Q: The target is a SprT-like domain-containing protein from Burkholderiaceae, possibly a single domain of it: MKYAPDILLRRRCDLGLCIDERDYLREMRRLKIKSPNAFVTAGKSATMHWFDHKRGGDDLAIVCIDMMRLRKCPGTAIAALLVHEAVHVFQSIRESMGEEHPSSEFEAYSIQRISQDLMFMYQQSMKKVKRRSS

The starting binder is an antibody Fv: VH: EVQLVQSGAEVKKPGSSVKVSCKASGYTFTSYDIHWVRQAPGQGLEWIGEIFTFFDKALYNQKFKDRATLTVDKSTSTAYMELSSLRSEDTAVYYCARDGGDPLPVVFDVWGQGTLVTVSS VL: DIQMTQSPSSVSASVGDRVTITCKASQSVGDEFAWYQQKPGKSPKLLIYKVSNLQSGVPSRFSDSGSGTDFTLTISSLQPEDFATYFCQQGDDDPLTFGGGTKVEIK

Folding the sequences together gives this model.
């Protein structure tokens, strides 16, 4: 499990990437989520999970990736998938902020940043380093 | 004081099923996951799967996915492994083992005493 | 599946000898790695996890080294109670896999 350092938009939203179902389930247990959704939706290569912490906590997006489906994919296909999931993260952030219609530049830079964070976490996950905060 | 105590040895016929129990004591059962590992006579260790005790949800080695079922009873702090369609090559000692938990790697810090399952015609 | 290849399969050594056991993974497992000791008729016992982390109660004569694909367990001065079979294990990817074991015989 990898987490981006901080700061998506003006609203705090933590962003994580998970490539392993065991790590996903361990994180759901740590977060006390008793009935977690499936790691990846049946038939899909990735799923963005959104967790709303309206009681004063930060919102959380976790992008889960089925590495078995992707192990033969070129890096460009994986990057495109991560951009696709970044759009889902942005859509959830926009929805949580209300019915705002963001400017084209705000949307573009937001998706660019989320995509970059997902790609960085993907690269770190390929080093097979188990992520834990001390 | 942390212990995993397994049910006794079993002798089974080919085609039948076996259900092995693993009772935990000395720690908070739902805070640690339980794995099942087997060892055929004179052989190495083979991972069967993991049960997340908090969720009552299992992950399986694909080799066993169609025949193994891992469950828990939280009220008795007991994990169960059921293996169906038994064959002679399933003769082994079956162990339950506690996952060391976060932030540790997946390692088995406490083991049950083992349950010999003999499958013979 | 990640294959874990141990060598040697057995070793005969005298009390006081240095014993070295190697384990090679078919792909990198980082430091998601552990060593176990199993005495005849007993369940495995965790010795070392995540490279260089000795489990509580394990004598300091046990050490390991390595990362990625190549790992080594060393018993610096073999004692009579070290007669056992030793297994490596990777915890990086499913299915979790173990080495074939190394039987240490005291001669």
């Amino acid at each position: 499990m990898k987490y981006a350092p901080d700061i998506l938009l003006r609203r705090r939203c933590d962003l994580g990437l998970c490539i392993d179902e065991r790590d996903y389930l361990r994180e759901m247990r740590r977060l006390k989520i008793k009935s977690p959704n499936a790691f990846v939706t049946a038939g899909k290569s990735a799923t963005m999970h959104w967790f709303d912490h309206k009681r004063g906590g930060d919102d959380l997006a976790i992008v889960c990736i089925d590495m078995m489906r992707l192990r033969k994919c070129p890096g460009t296909a994986i990057a495109a998938l991560l951009v696709h999931e970044a759009v889902h993260v942005f859509q959830s952030i926009r929805e949580s902020m209300g019915e705002e219609h963001p400017s084209s530049e705000f949307e573009a830079y937001s998706i660019q940043r989320i995509s970059q964070d997902l790609m960085f976490m993907y690269q770190q996950s390929m080093k097979k380093v188990k992520r834990r905060s001390s | 004081e942390v212990q995993l105590v397994q049910s006794g040895a079993e002798v089974k016929k080919p085609g039948s099923s076996v259900k092995v129990s693993c009772k935990a004591s000395g720690y908070t059962f739902t805070s640690y996951d339980i794995h099942w590992v087997r060892q055929a006579p004179g052989q190495g260790l083979e991972w069967i799967g993991e049960i997340f005790t908090f969720f009552d949800k299992a992950l399986y080695n694909q080799k066993f996915k169609d025949r193994a079922t891992l469950t828990v009873d939280k009220s008795t702090s007991t994990a169960y492994m059921e293996l169906s369609s038994l064959r002679s090559e399933d003769t082994a000692v079956y162990y339950c083992a506690r996952d060391g938990g976060d932030p540790l790697p997946v390692v088995f810090d406490v083991w049950g005493q083992g349950t010999l399952v003999t499958v013979s015609s | 599946d990640i294959q874990m290849t141990q060598s040697p399969s057995s070793v005969s050594a005298s009390v006081g000898d240095r014993v070295t056991i190697t384990c090679k993974a078919s792909q990198s497992v980082g430091d998601e790695f552990a060593w176990y000791q199993q005495k005849p008729g007993k369940s495995p016992k965790l010795l070392i996890y995540k490279v260089s982390n000795l489990q509580s109660g394990v004598p300091s004569r046990f050490s390991d080294s390595g990362s990625g694909t190549d790992f080594t367990l060393t018993i610096s001065s073999l004692q009579p109670e070290d007669f056992a079979t030793y297994f490596c294990q990777q915890g990086d990817d499913d299915p979790l896999t173990f080495g074939g074991g190394t039987k240490v015989e005291i001669k």

Where do they meet?

A: Mainly on a target helix carrying Arg22, Arg26 and Arg29 beside the nonpolar Leu25 and Met28, with a loop running on through Lys34 and Pro36. The light chain also reaches a helix near the target's C-terminus. Numbering is sequential along each chain, and binder residues are marked heavy-chain or light-chain. All structures and outcomes here are computed predictions, with no measurement behind them. Each trial edits the best design so far, called the reference.

Q: What does heavy-chain Ser31→Asp/light-chain Ser28→Asn do?

A: The modelled interaction gets stronger, and this variant becomes the reference. Light-chain Asn28, in CDR-L1, rests against target Lys128, which serine only grazes. Heavy-chain position 31, in CDR-H1, brushes target Arg29 before and after. Closer packing or added negative charge near a basic surface could help, but the pair cannot be separated.

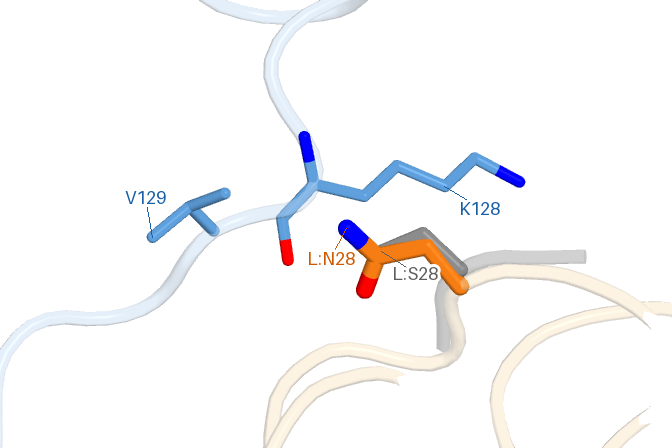
Light-chain Ser28→Asn is shown near target Lys128 and Val129, with the old side chain gray, the new one orange and target residues blue. The close-ups each come from a single predicted structure, whose polar contacts are dashed; the description keeps to bonds found in a majority of the models.

Q: And heavy-chain Phe55→Glu?

A: It scores far below the reference. This CDR-H2 ring lies against target Leu25, Met28, Arg29, Lys34 and Pro36, whereas glutamate yields no reliable model of the complex. A carboxylate probably cannot replace a ring on a patch with so much nonpolar surface.

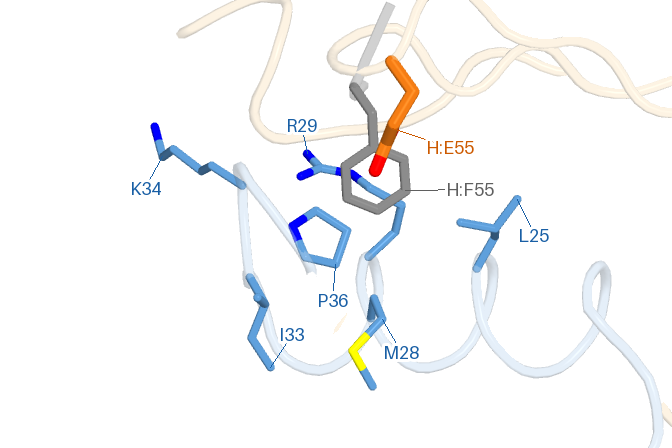
Heavy-chain Phe55→Glu is shown with target Leu25, Met28, Arg29 and Pro36.

Q: What about heavy-chain Phe55→Tyr/light-chain Asn28→Ser?

A: The pair underperforms in silico. Tyrosine keeps most of the ring's packing and hydrogen-bonds to the backbone of target Met28, Arg29 and Ile33. The serine gives up packing against target Lys128, while heavy-chain Leu59 and Asp102 stop packing against target Leu25 and Arg26, respectively. Either edit could be responsible, and the added hydrogen bonds do not rescue the pair.

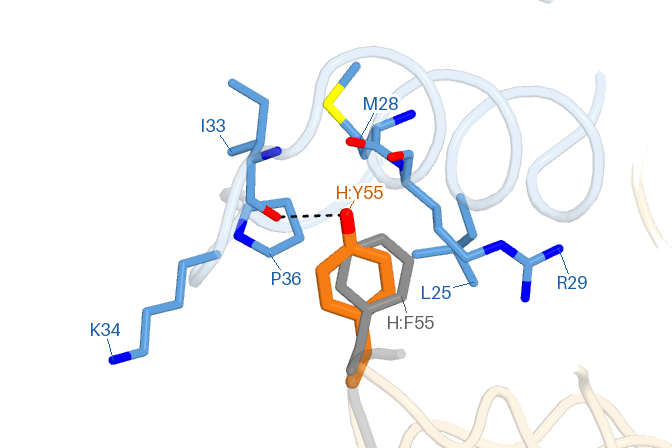
Heavy-chain Phe55→Tyr is shown with target Leu25, Met28, Arg29 and Ile33.

Q: How does heavy-chain Asp33→Asn fare?

A: The calculation favors it, so it joins the reference. This CDR-H1 position trades a salt bridge with target Arg29 for a hydrogen bond, and some packing against target Arg22 and Arg26 is lost elsewhere. With other binder acids nearby, a neutral partner may engage the arginine with less crowding of negative charge.

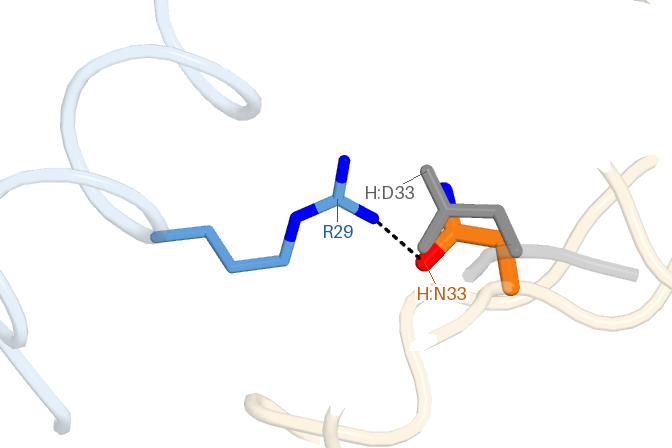
Heavy-chain Asp33→Asn is shown beside target Arg29.

Q: What happens with heavy-chain Asp102→Ser?

A: Predicted binding diminishes sharply. The CDR-H3 aspartate forms salt bridges with target Arg26 and Arg29, which the shorter, uncharged serine hardly reaches. A new salt bridge between heavy-chain Lys57 and target Glu21 does not compensate. Negative charge seems useful at this position.

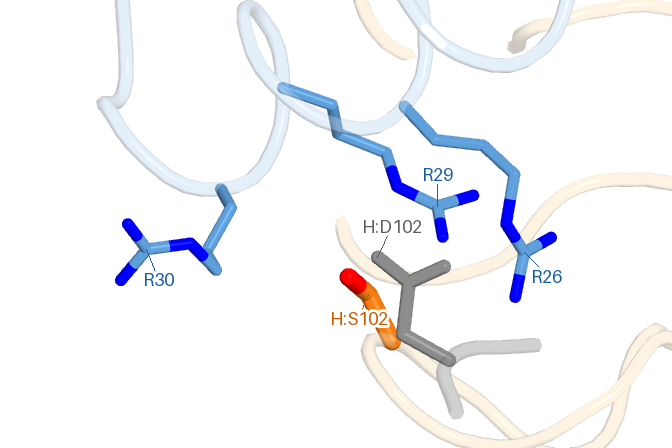
Heavy-chain Asp102→Ser is shown with target Arg26, Arg29 and Arg30.

Q: And heavy-chain Phe54→Asp/Val106→Gly?

A: It scores about level with the reference, which stays as it is. In CDR-H2, ring packing against target Arg29, Lys32 and Lys34 gives way to a salt bridge with Arg29. In CDR-H3, valine and glycine both only skim the target. Heavy-chain Asp99 and Asp102 lose their salt bridges, so the new charge pair may be offsetting losses elsewhere.

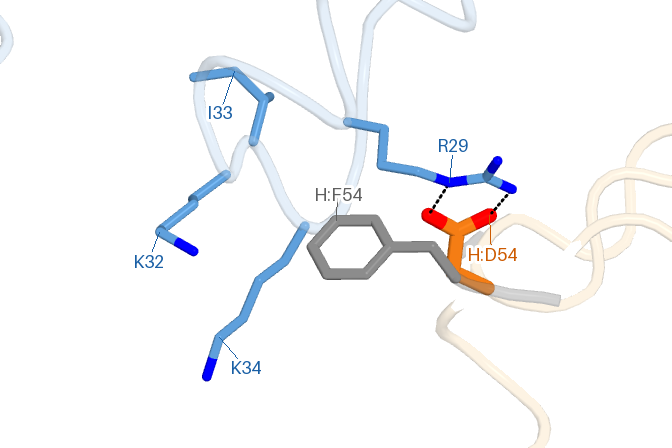
Heavy-chain Phe54→Asp is shown with target Arg29, Lys32, Ile33 and Lys34.

Q: What comes of heavy-chain Asn33→Ser?

A: It outperforms the reference in silico and is carried forward. Serine keeps the hydrogen bond to target Arg29, and light-chain Gln27 gains one to the backbone of target Arg132. The order of aspartate, asparagine and serine suggests that a small, neutral, polar side chain fits best here.

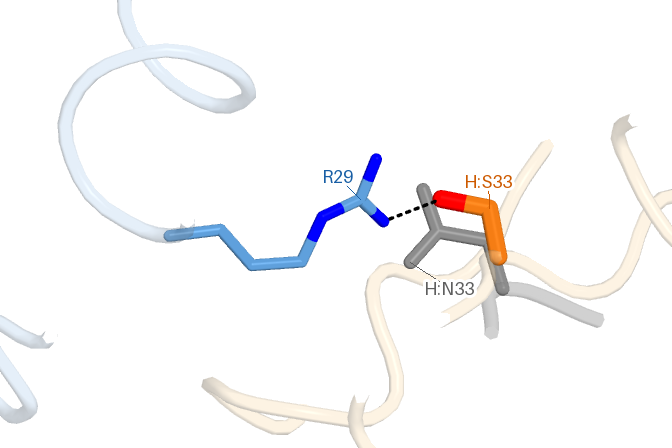
Heavy-chain Asn33→Ser is shown beside target Arg29.

Q: What about light-chain Asp92→Tyr?

A: Predicted binding is essentially unchanged, and the edit is not kept. The CDR-L3 aspartate holds target Arg132 through a salt bridge and a backbone hydrogen bond, while tyrosine leans on target Val129 instead. Other light-chain contacts with that arginine also fall away. The new packing may balance those losses.

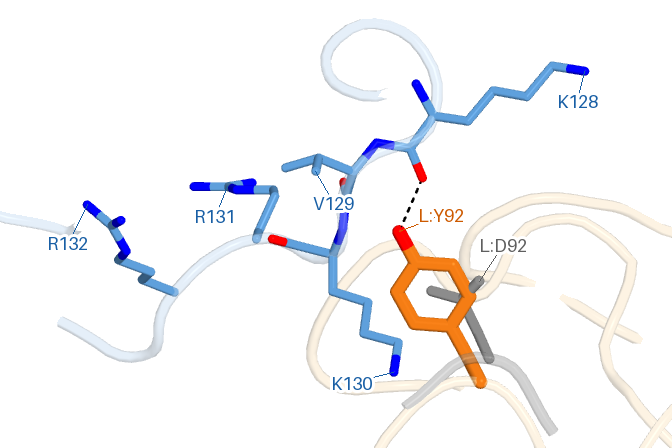
Light-chain Asp92→Tyr is shown with target Lys128 through Arg132.

Q: How does heavy-chain Leu59→Lys compare?

A: The modelled interaction gets weaker. Leucine, in CDR-H2, nestles against target Glu21, Arg22 and Leu25. Lysine replaces that with a salt bridge to Glu21, and some light-chain contacts with target Arg132 disappear. Nonpolar packing appears to be worth more here than a charge pair.

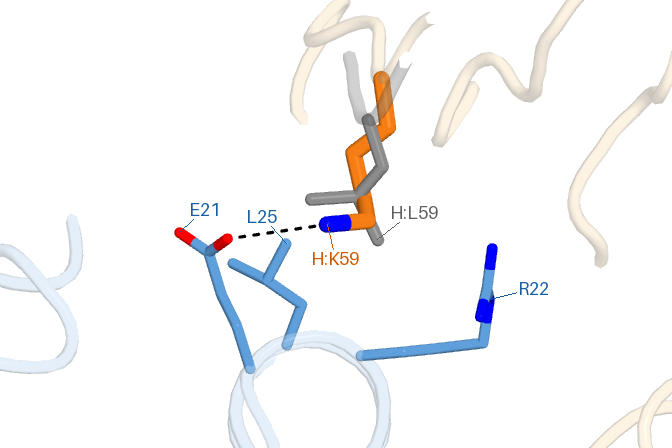
Heavy-chain Leu59→Lys is shown with target Glu21, Arg22 and Leu25.

Q: And heavy-chain Phe52→Tyr/light-chain Asn28→Ser?

A: The calculation disfavors it. The CDR-H2 ring still lies against target Leu25, Arg26 and Arg29, but swaps packing against Arg22 for a hydrogen bond to its backbone. Light-chain Asn28 now makes backbone hydrogen bonds with target Arg131 and Arg132 in the reference, and these vanish with serine, as does the backbone bond from light-chain Asp92. The cost cannot be assigned to either edit alone.

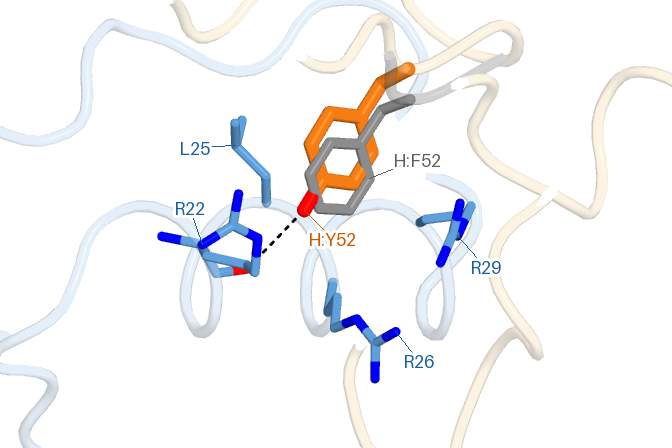
Heavy-chain Phe52→Tyr is shown with target Arg22, Leu25, Arg26 and Arg29.

Q: What does heavy-chain Phe55→Trp give?

A: A much weaker modelled interaction. Phenylalanine sits between the target helix and the loop at Lys34 and Pro36, while the tryptophan variant cannot be placed with confidence. The larger ring may simply be too bulky for that space.

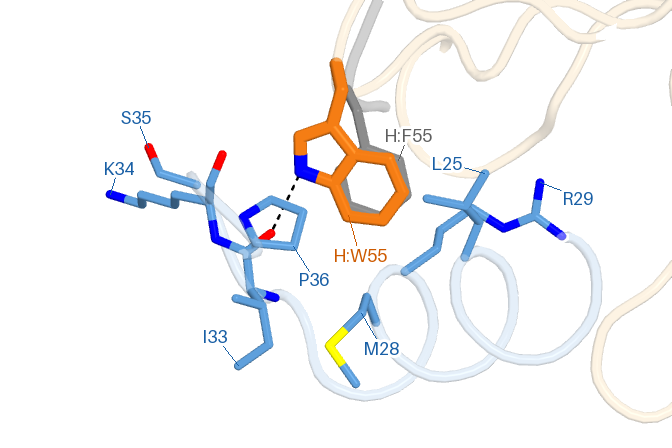
Heavy-chain Phe55→Trp is shown with target Leu25, Met28, Lys34 and Pro36.

Q: What about heavy-chain Glu50→Arg?

A: It underperforms by a wide margin in silico. The CDR-H2 glutamate forms a salt bridge with target Arg22, and reversing its charge leaves no dependable binding arrangement. Repulsion between the arginines is a likely cause, perhaps with added bulk.

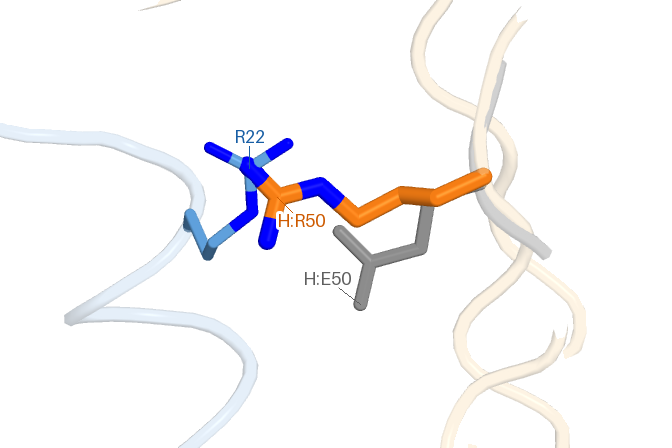
Heavy-chain Glu50→Arg is shown near target Arg22, with the variant laid onto the reference's pose.

Q: And heavy-chain Phe52→Pro?

A: It is strongly disfavored by the calculation. Phenylalanine spans target Arg22, Leu25, Arg26 and Arg29, and with proline no convincing complex emerges. Proline removes that broad aromatic face and may also distort CDR-H2.

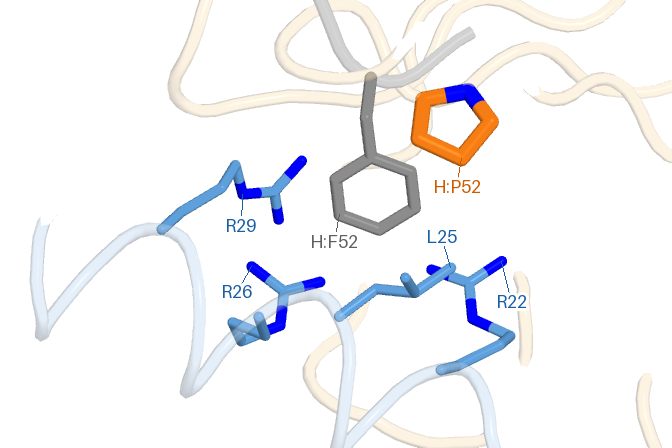
Heavy-chain Phe52→Pro is shown with target Arg22, Leu25, Arg26 and Arg29.

Q: How does heavy-chain Val106→Trp do?

A: It scores below the reference. Valine now sits against target Arg22, whereas tryptophan finds no lasting contact. Target Arg26 gains packing from heavy-chain Pro105 but loses its salt bridge to heavy-chain Asp99 and its hydrogen bond to the backbone of heavy-chain Leu104. The bulky ring probably shifts CDR-H3.

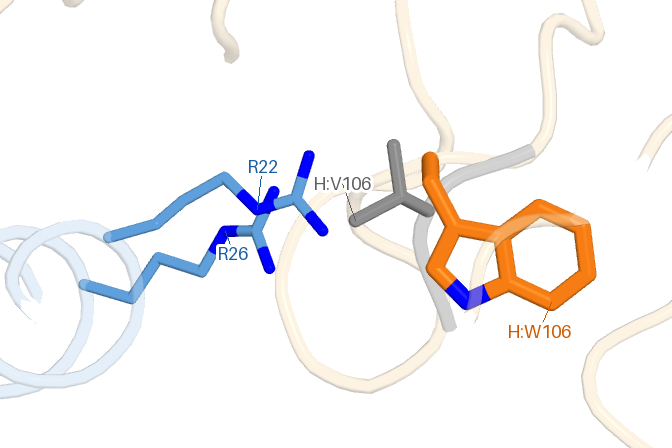
Heavy-chain Val106→Trp is shown with target Arg22 and Arg26.

Q: What happens with light-chain Asp93→Ile?

A: The modelled interaction holds about steady, and the reference stays. The CDR-L3 aspartate lies against target Arg132 and forms a salt bridge with it, while isoleucine only grazes target Lys128. Light-chain Gln27 and Asn28 lose contacts too. The contacts do not explain why this costs so little.

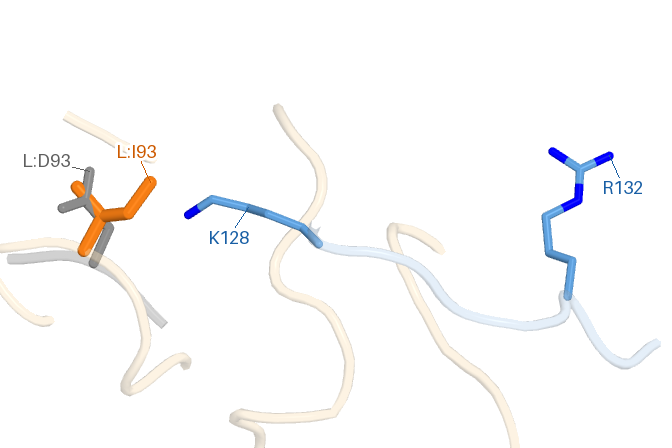
Light-chain Asp93→Ile is shown with target Lys128 and Arg132.

Q: Which design comes out best?

A: The one carrying heavy-chain Ser31→Asp/Asp33→Ser and light-chain Ser28→Asn: VH: EVQLVQSGAEVKKPGSSVKVSCKASGYTFTDYSIHWVRQAPGQGLEWIGEIFTFFDKALYNQKFKDRATLTVDKSTSTAYMELSSLRSEDTAVYYCARDGGDPLPVVFDVWGQGTLVTVSS VL: DIQMTQSPSSVSASVGDRVTITCKASQNVGDEFAWYQQKPGKSPKLLIYKVSNLQSGVPSRFSDSGSGTDFTLTISSLQPEDFATYFCQQGDDDPLTFGGGTKVEIK

It scores far above the start, with moderate confidence in its predicted interface. In that model, heavy-chain Asp31 forms a salt bridge with target Lys32.

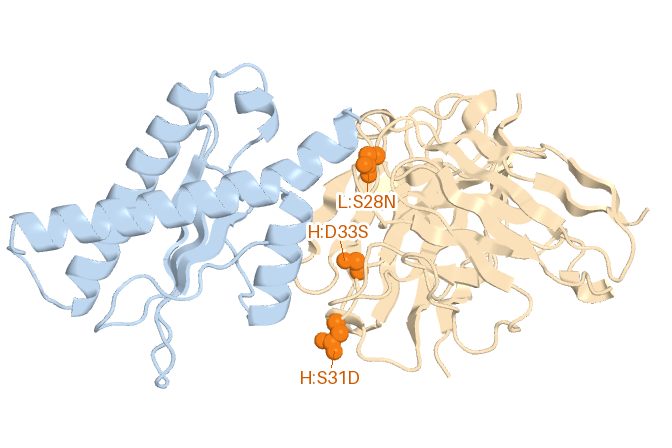
The whole final complex is shown with the target pale blue, the binder pale orange and the side chains that differ from the start as orange spheres.

Q: So what does this target want from a binder?

A: The predictions favor nonpolar packing around target Leu25, from heavy-chain Phe52, Phe55 and Leu59, bordered by acids that meet the arginines. Heavy-chain Glu50 and light-chain Asp94 pair with target Arg22, and heavy-chain Asp99 with target Arg26. Heavy-chain Asp102 is much preferred to serine, although its salt bridges do not persist in the final model. At heavy-chain position 33, a small neutral hydrogen-bonding residue outranks an acid. Heavy-chain Asp31 and light-chain Asn28 are favored together, while light-chain positions 92 and 93 each tolerate the uncharged replacement tried.

The predictions argue against glutamate or tryptophan at heavy-chain position 55 and, on the same chain, proline at 52, positive charge at 50 or 59, and a bulky ring at 106.